Target, DUF306 domain-containing protein: MKPLLALGLLAAALAGCAGKPVQLETERTYSVEWIGERPLIDNSHLTIILGEDGRAYGNAGCNHWFASYTRDGDKLSFSDAGSTRKMCAPALMEQENRFLQSLTTIERWDISPIDQLRLWPASGKPIRLWPDK

Starting antibody Fv, with heavy (HC) and light (LC) chains each numbered sequentially: VH: EVQLVQSGAEVKKPGASVKVSCKASGYTFTEYVMHWVRQAPGQGLEWIGGIFPGKSTPFYRRKFQGRVTMTADTSTSTVYMELSSLRSEDTAVYYCAREDHDINAIDYWGQGTLVTVSS VL: DVQVTQSPSSLSASVGDRVTITCRSSESIDEDNPFNSLSWYLHKPGKAPQLLIYEISNRASGVPDRFSGSGSGTDFTLTISSLQPEDFATYYCQQSDNLRYTFGQGTKVEIK

Predicted structure:
Amino acid sequence: MKPLLALGLLAAALAGCAGKPVQLETERTYSVEWIGERPLIDNSHLTIILGEDGRAYGNAGCNHWFASYTRDGDKLSFSDAGSTRKMCAPALMEQENRFLQSLTTIERWDISPIDQLRLWPASGKPIRLWPDK
Amino acid sequence: EVQLVQSGAEVKKPGASVKVSCKASGYTFTEYVMHWVRQAPGQGLEWIGGIFPGKSTPFYRRKFQGRVTMTADTSTSTVYMELSSLRSEDTAVYYCAREDHDINAIDYWGQGTLVTVSS
Amino acid sequence: DVQVTQSPSSLSASVGDRVTITCRSSESIDEDNPFNSLSWYLHKPGKAPQLLIYEISNRASGVPDRFSGSGSGTDFTLTISSLQPEDFATYYCQQSDNLRYTFGQGTKVEIK
């Protein structure tokens, strides 16, 4: 107990010097880097914003997207996803559709050792995101 | 031809609510974001928020969170903006405006609705 | 929230003059991101605003070629190369990013 308290104080001091840990925040923009096993197409721009009222939205590369979400601790799920209906190049449309489909599979989130936000399906690779500045 | 037709002018007392409507025509209503923007007398344009009409999914400027409610009725191609707990500084012309995704800009505007808040 | 500041707040000019209005954003615009953009609007009393320029430098349909937009990073400019009588109005820049939208305070252009 006492050695753990001393180590905890030292860890707290080091954490203070390293800055604040990444948290899942509402009304914060998160930029997608990976959808499962695939990185984003160069110069494509996908984002997730969690609204305070259980509504989620952002950019999906070609279109704006929207959904409902629920969160309970590390549990996270999306439902009723949709988008605006602009047509872009086939590769960008494929990525956008894959992103929206992947959101429907998410069931939890965590923070990686390098402070990256990860949204996890039941099996397979996560969506990986960075918070905006 | 895209048209956005808004409801008529309103006079309200402080503390009341106002609900402004915007009927869209000439395009597929559920495929475009609709915005609300206001201009108080002698002031510039101020963005309030927007809505994805298909699932009635709004997003608001933080300043208005908690006082504004935006909804959509797909059967009438109409969006609504309700602003509650009105104050004198909410006196403004309120515009609905459509975002054109091909250019990523707001391109079509309603005629505006004057809301006056006075005791 | 992104802050957007226009300069000047007002100006007077003669028909035929070159007019320049500047817009500064508190955050840099990423020109490779179409969702992170800057637009210019014209607004006359009693009328709805009118889109002039989208994505920094593209003229909207029907906008005369005397209107041009330029800039990068945080600093942007609307130029009217030869002011006409119908150009006397209030002009707004507007920045967007990630479903957040900010207008500048406006620049009133008065014709002498």

All structures and outcomes described here are computed predictions, and none has been confirmed by experiment.

## Trial 1: HC position 59

HC Phe59→Glu replaces a CDR-H2 ring that rests against target Tyr57. As a result of this substitution, predicted affinity falls sharply, and the starting design remains the parent sequence. The variant cannot be placed reliably on the target, so its contacts are unknown. A charged carboxylate is probably a poor substitute for one aromatic ring packing against another.

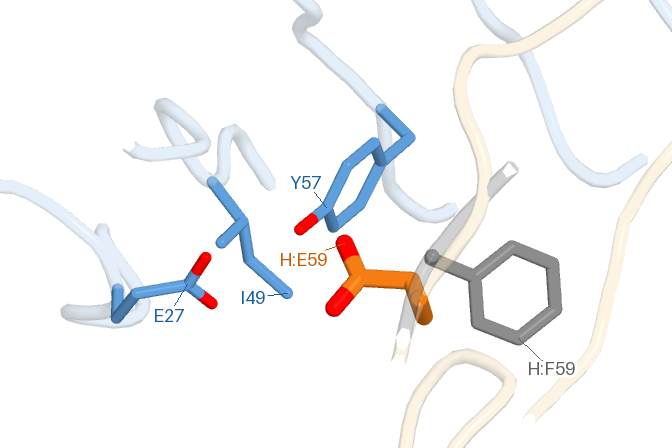
HC Phe59→Glu is overlaid on the parent's pose near target Glu27, Ile49 and Tyr57, with the old side chain gray, the new one orange and target residues blue. These views use one predicted model apiece and draw its polar contacts as dashes; some don't hold up in repeat predictions, and the text doesn't count them.

## Trial 2: HC positions 52 and 58

HC Phe52→Trp/Pro58→Tyr enlarges two CDR-H2 residues. Phe52 lies against target His64, Phe66 and Thr84, while Pro58 only grazes target Arg55 and Tyr57. The variant is predicted to bind far more weakly and is set aside. No dependable binding geometry emerges. Tryptophan may crowd its site, or losing proline may reshape the loop, but the pair does not separate these effects.

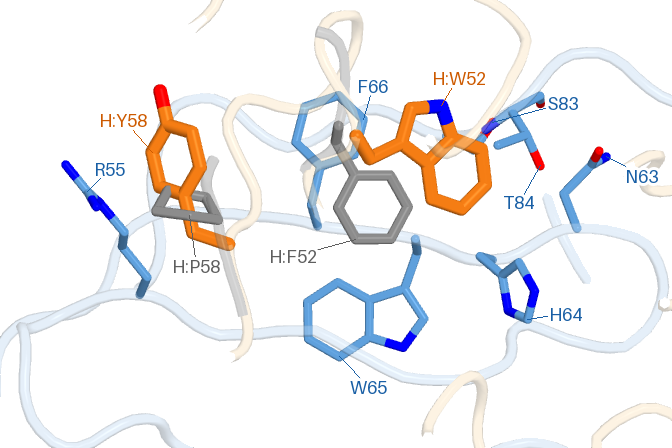
HC Phe52→Trp/Pro58→Tyr is overlaid on the parent's pose near target Arg55, His64, Phe66 and Thr84.

## Trial 3: HC position 57 and LC position 60

In HC Thr57→Ile/LC Ala60→Leu, the original threonine in CDR-H2 touches target Arg55 and Phe66, whereas the alanine in CDR-L2 makes no lasting contact. With these substitutions, the modelled interaction is favoured, and both enter the parent sequence. Ile57 keeps the threonine's partners and also reaches target Ala67, while Leu60 stays out of the interface. Added nonpolar packing by isoleucine is a plausible explanation, although neither substitution is tested alone.

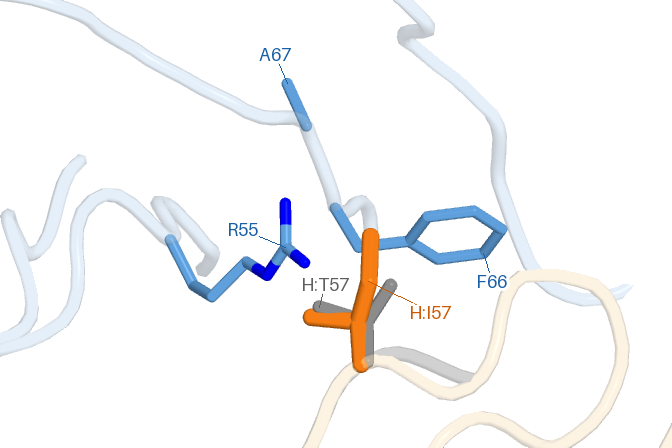
HC Thr57→Ile is shown with target Arg55, Phe66 and Ala67.

## Trial 4: HC position 31

HC Glu31→Gly removes a CDR-H1 side chain that lies against target Arg85. Following this substitution, predicted affinity holds about level, and the parent sequence keeps glutamate. Gly31 forms a main-chain hydrogen bond with the backbone of Arg85. HC Thr28 now touches that arginine too, and the HC Pro58 backbone hydrogen-bonds to target Arg55. These contacts may compensate for the missing side chain.

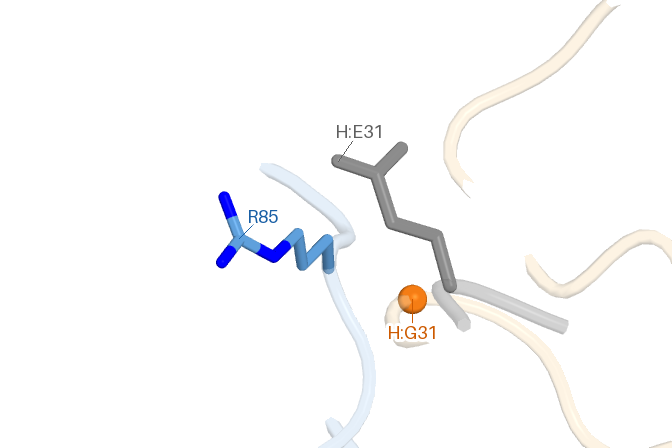
HC Glu31→Gly is shown beside target Arg85.

## Trial 5: HC position 52

HC Phe52→Ser puts a small polar group in place of the ring that meets target His64, Phe66 and Thr84. The variant is expected to bind much worse and is not retained. Its position on the target is uncertain, but serine presumably leaves empty much of the space that phenylalanine fills.

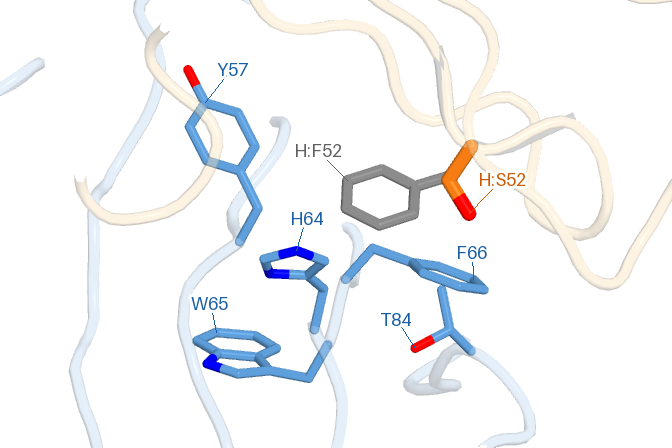
HC Phe52→Ser is superimposed on the parent's pose near target His64, Phe66 and Thr84.

## Trial 6: HC positions 52 and 99

HC Phe52→Ser/Glu99→Gln removes the same ring and also neutralizes a CDR-H3 glutamate in marginal contact with target His64. In this variant, the computed interaction is strongly disfavoured, so the parent sequence stands. Again, no reliable complex is obtained. Glutamine does not rescue the serine variant, and because serine alone is so costly, little can be inferred about position 99.

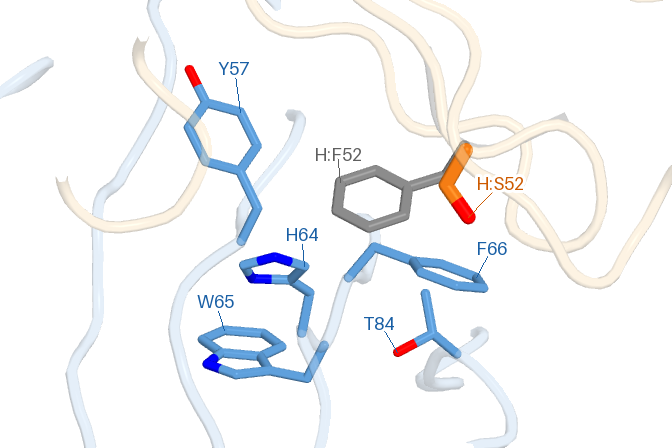
HC Phe52→Ser from the double variant is superimposed on the parent's pose near target Tyr57, His64, Phe66 and Thr84.

## Trial 7: LC position 99

LC Leu99→Met changes a CDR-L3 residue seated against target Tyr57, Gly58 and His64. As a result, predicted affinity decreases, and leucine is kept. Methionine touches the same residues, so the contacts do not explain the loss. Branched leucine may fit this strand surface more closely, or give up less flexibility on binding.

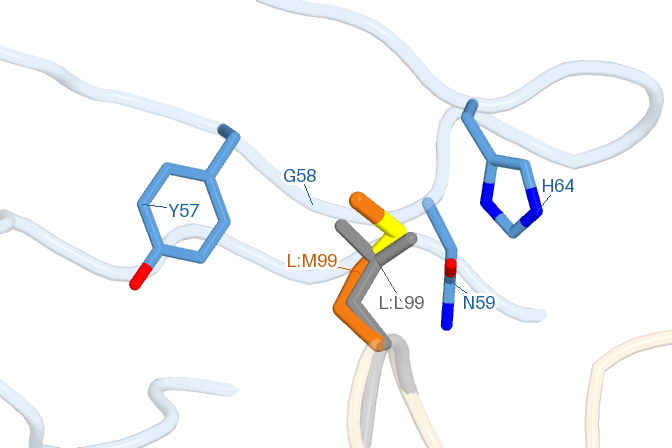
LC Leu99→Met is shown with target Tyr57, Gly58, Asn59 and His64.

## Trial 8: HC positions 31 and 58

HC Glu31→Phe/Pro58→Leu replaces the glutamate beside target Arg85 and the proline that brushes target Tyr57. This variant is predicted to bind far less well and is discarded.

Phe31 still meets Arg85, and Leu58 rests on target Arg55. Elsewhere, CDR-L3 gains contacts with target Ile49, Tyr57 and Phe66. However, HC Phe52 leaves target His64, HC Lys55 leaves target Phe66, and LC Asn98 loses its hydrogen bond to target Thr29. Such scattered changes suggest a shift in how the antibody sits, which cannot be assigned to either substitution alone.

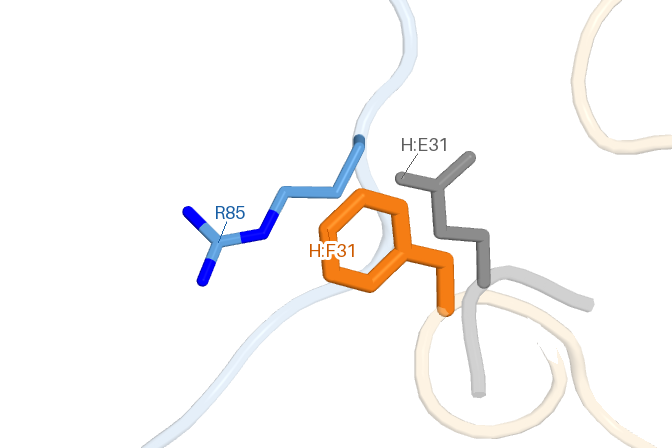
HC Glu31→Phe is shown beside target Arg85.

## Trial 9: HC position 33

HC Val33→Leu lengthens a CDR-H1 side chain that only just reaches target His64 and Thr84. With leucine here, the predicted interaction is favoured, and the variant becomes the parent sequence.

Leu33 packs against target His64, Phe66 and Thr84, probably filling space that valine leaves open. Its neighbours adjust: HC Phe52 exchanges target His64 for Ser83, and HC Lys55 exchanges target Phe66 for Gly82. HC Glu31 gains a salt bridge to target Arg85, while HC His101 loses its backbone hydrogen bond to target Lys86.

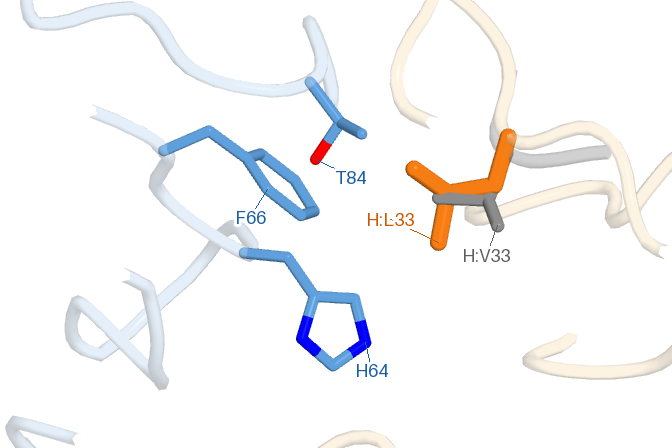
HC Val33→Leu is shown with target His64, Phe66 and Thr84.

## Trial 10: LC positions 32 and 33

LC Asp32→Asn/Asn33→Val alters CDR-L1 beside target His45, which hydrogen-bonds to the Asp32 backbone and packs with Asn33. In consequence, computed affinity drops steeply, and neither substitution is kept.

Asn32 only skims target Asn43 and His45, without the hydrogen bond, while Val33 still touches His45. LC Pro34 gains contact with target Gly61, but LC Phe35, HC Lys55 and HC His101 part from target His45, Asp80 and Arg85, respectively. The original polar pair may support a loop shape suited to His45, though the share of each residue is unresolved.

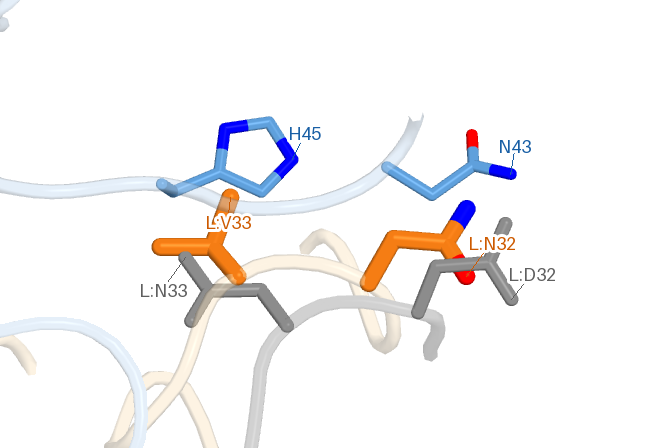
LC Asp32→Asn/Asn33→Val is shown with target Asn43 and His45.

## Trial 11: HC position 33

HC Leu33→Lys introduces a charge where leucine meets target His64, Phe66 and Thr84. The variant is expected to bind much more weakly, so leucine stays. Lys33 hydrogen-bonds to His64 but lacks leucine's packing, and HC Glu31, Phe52 and Lys55 lose contact with target Arg85, Ser83 and Asp80, respectively. The hydrogen bond probably cannot repay the cost of partly burying a charge. Taken together, valine, leucine and lysine suggest that this site needs both reach and nonpolar character.

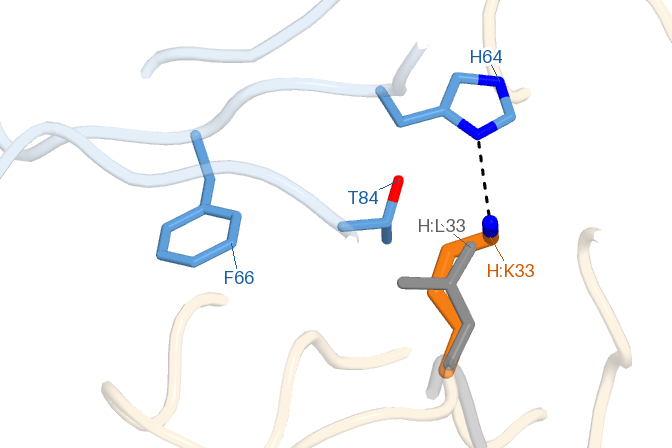
HC Leu33→Lys is shown with target His64, Phe66 and Thr84.

## Trial 12: LC positions 33 and 98

LC Asn33→Ser/Asn98→Asp changes two asparagines. Asn33 touches target His45, and Asn98, in CDR-L3, hydrogen-bonds to target Thr29, Thr47 and Asn59. With this pair, the modelled interaction is heavily disfavoured, and the parent sequence is unchanged.

Ser33 has no persistent contact, and HC His101 separates from target Arg85. Asp98 still touches Thr47 and bonds to Asn59, but its hydrogen bonds to the threonines disappear. Aspartate lacks the donor group of an amide, which may account for part of the loss.

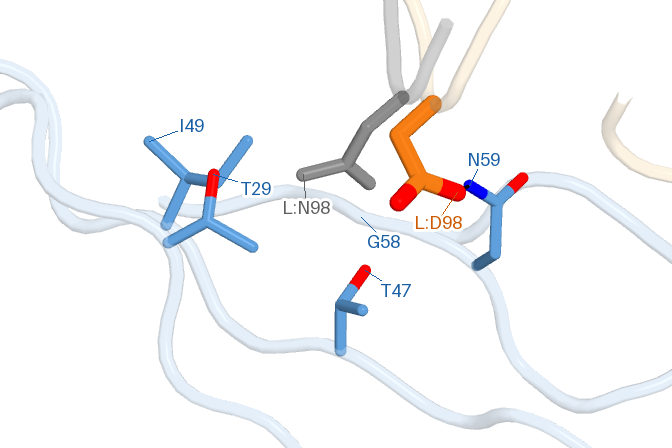
LC Asn98→Asp is shown with target Thr29, Thr47 and Asn59.

## Trial 13: LC position 33

LC Asn33→Ser, now on its own, shortens the side chain beside target His45. As a result, predicted affinity decreases, and asparagine is retained. Here serine still touches His45, perhaps less extensively, while HC His101 loses target Thr84 and Arg85 for reasons that are unclear. The penalty is smaller than in trial 12, which suggests that LC Asn98→Asp adds a cost of its own in that pair.

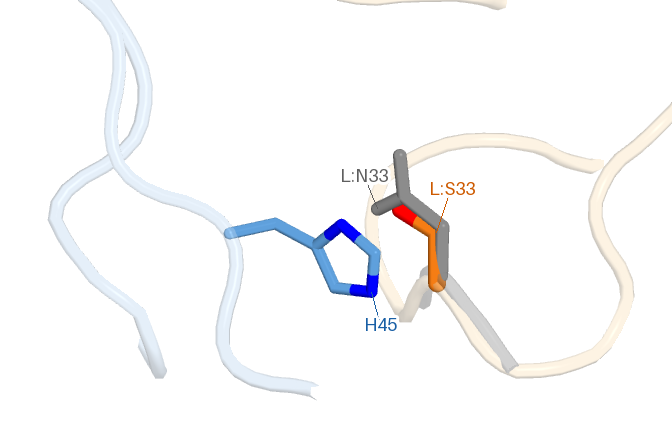
LC Asn33→Ser is shown beside target His45.

## Trial 14: HC position 55

HC Lys55→Asn replaces a long, charged CDR-H2 side chain lying against target Asp80 and Gly82. The variant is predicted to bind better and becomes the parent sequence. Asn55 hydrogen-bonds to the backbone of target Phe66 and Asp80 and also packs against Phe66. HC Phe52 gains contact with target Gly82, while HC Glu31 loses its salt bridge to target Arg85. The short amide appears well matched to the target's main chain, enough to outweigh that loss.

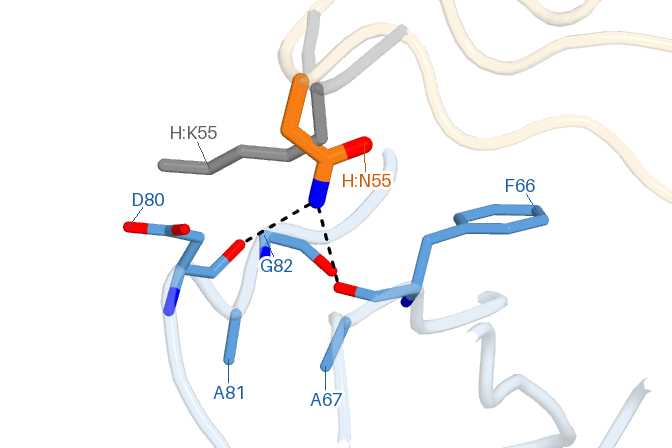
HC Lys55→Asn is shown with target Phe66, Ala67, Asp80, Ala81 and Gly82.

## The resulting design

The best design carries HC Val33→Leu/Lys55→Asn/Thr57→Ile and LC Ala60→Leu. It is predicted to bind far better than the starting antibody, and its interface is modelled with confidence.

Final sequence: VH: EVQLVQSGAEVKKPGASVKVSCKASGYTFTEYLMHWVRQAPGQGLEWIGGIFPGNSIPFYRRKFQGRVTMTADTSTSTVYMELSSLRSEDTAVYYCAREDHDINAIDYWGQGTLVTVSS VL: DVQVTQSPSSLSASVGDRVTITCRSSESIDEDNPFNSLSWYLHKPGKAPQLLIYEISNRLSGVPDRFSGSGSGTDFTLTISSLQPEDFATYYCQQSDNLRYTFGQGTKVEIK

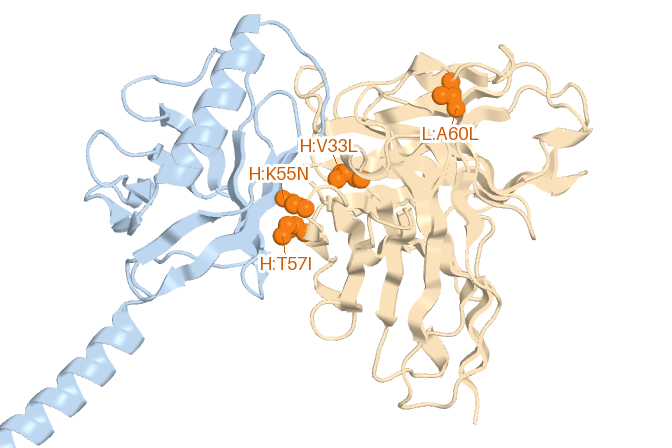
The final complex shows the target in pale blue and the antibody in pale orange, with side chains that differ from the start as orange spheres.

## What the predictions favour

The predictions favour nonpolar packing across target Tyr57, His64, Phe66 and Thr84. Phenylalanine suits HC 52 and 59, and leucine suits HC 33 and LC 99. Isoleucine at HC 57 extends this surface, although its benefit is seen only alongside LC Leu60. LC Phe35, over the target loop around Gly61 to Asn63, and HC His101, against target Thr84 and Lys86, also form part of the interface but are never varied.

Around this core, neutral amides are preferred. Asparagine at HC 55 engages the target backbone, at LC 98 it bonds to target Thr29, Thr47 and Asn59, and at LC 33 it lies against target His45. The salt bridge from HC 31 appears dispensable, and glycine is tolerated there.

The predictions argue against glutamate at HC 59, lysine at HC 33, serine at HC 52 or LC 33, methionine at LC 99 and probably aspartate at LC 98. Tryptophan at HC 52, phenylalanine at HC 31, valine at LC 33 and replacements of HC Pro58 or LC Asp32 also warrant caution, though they appear only in paired substitutions. Overall, the modelled target prefers a closely fitted nonpolar core, free of added charge and bordered by well-placed hydrogen bonds.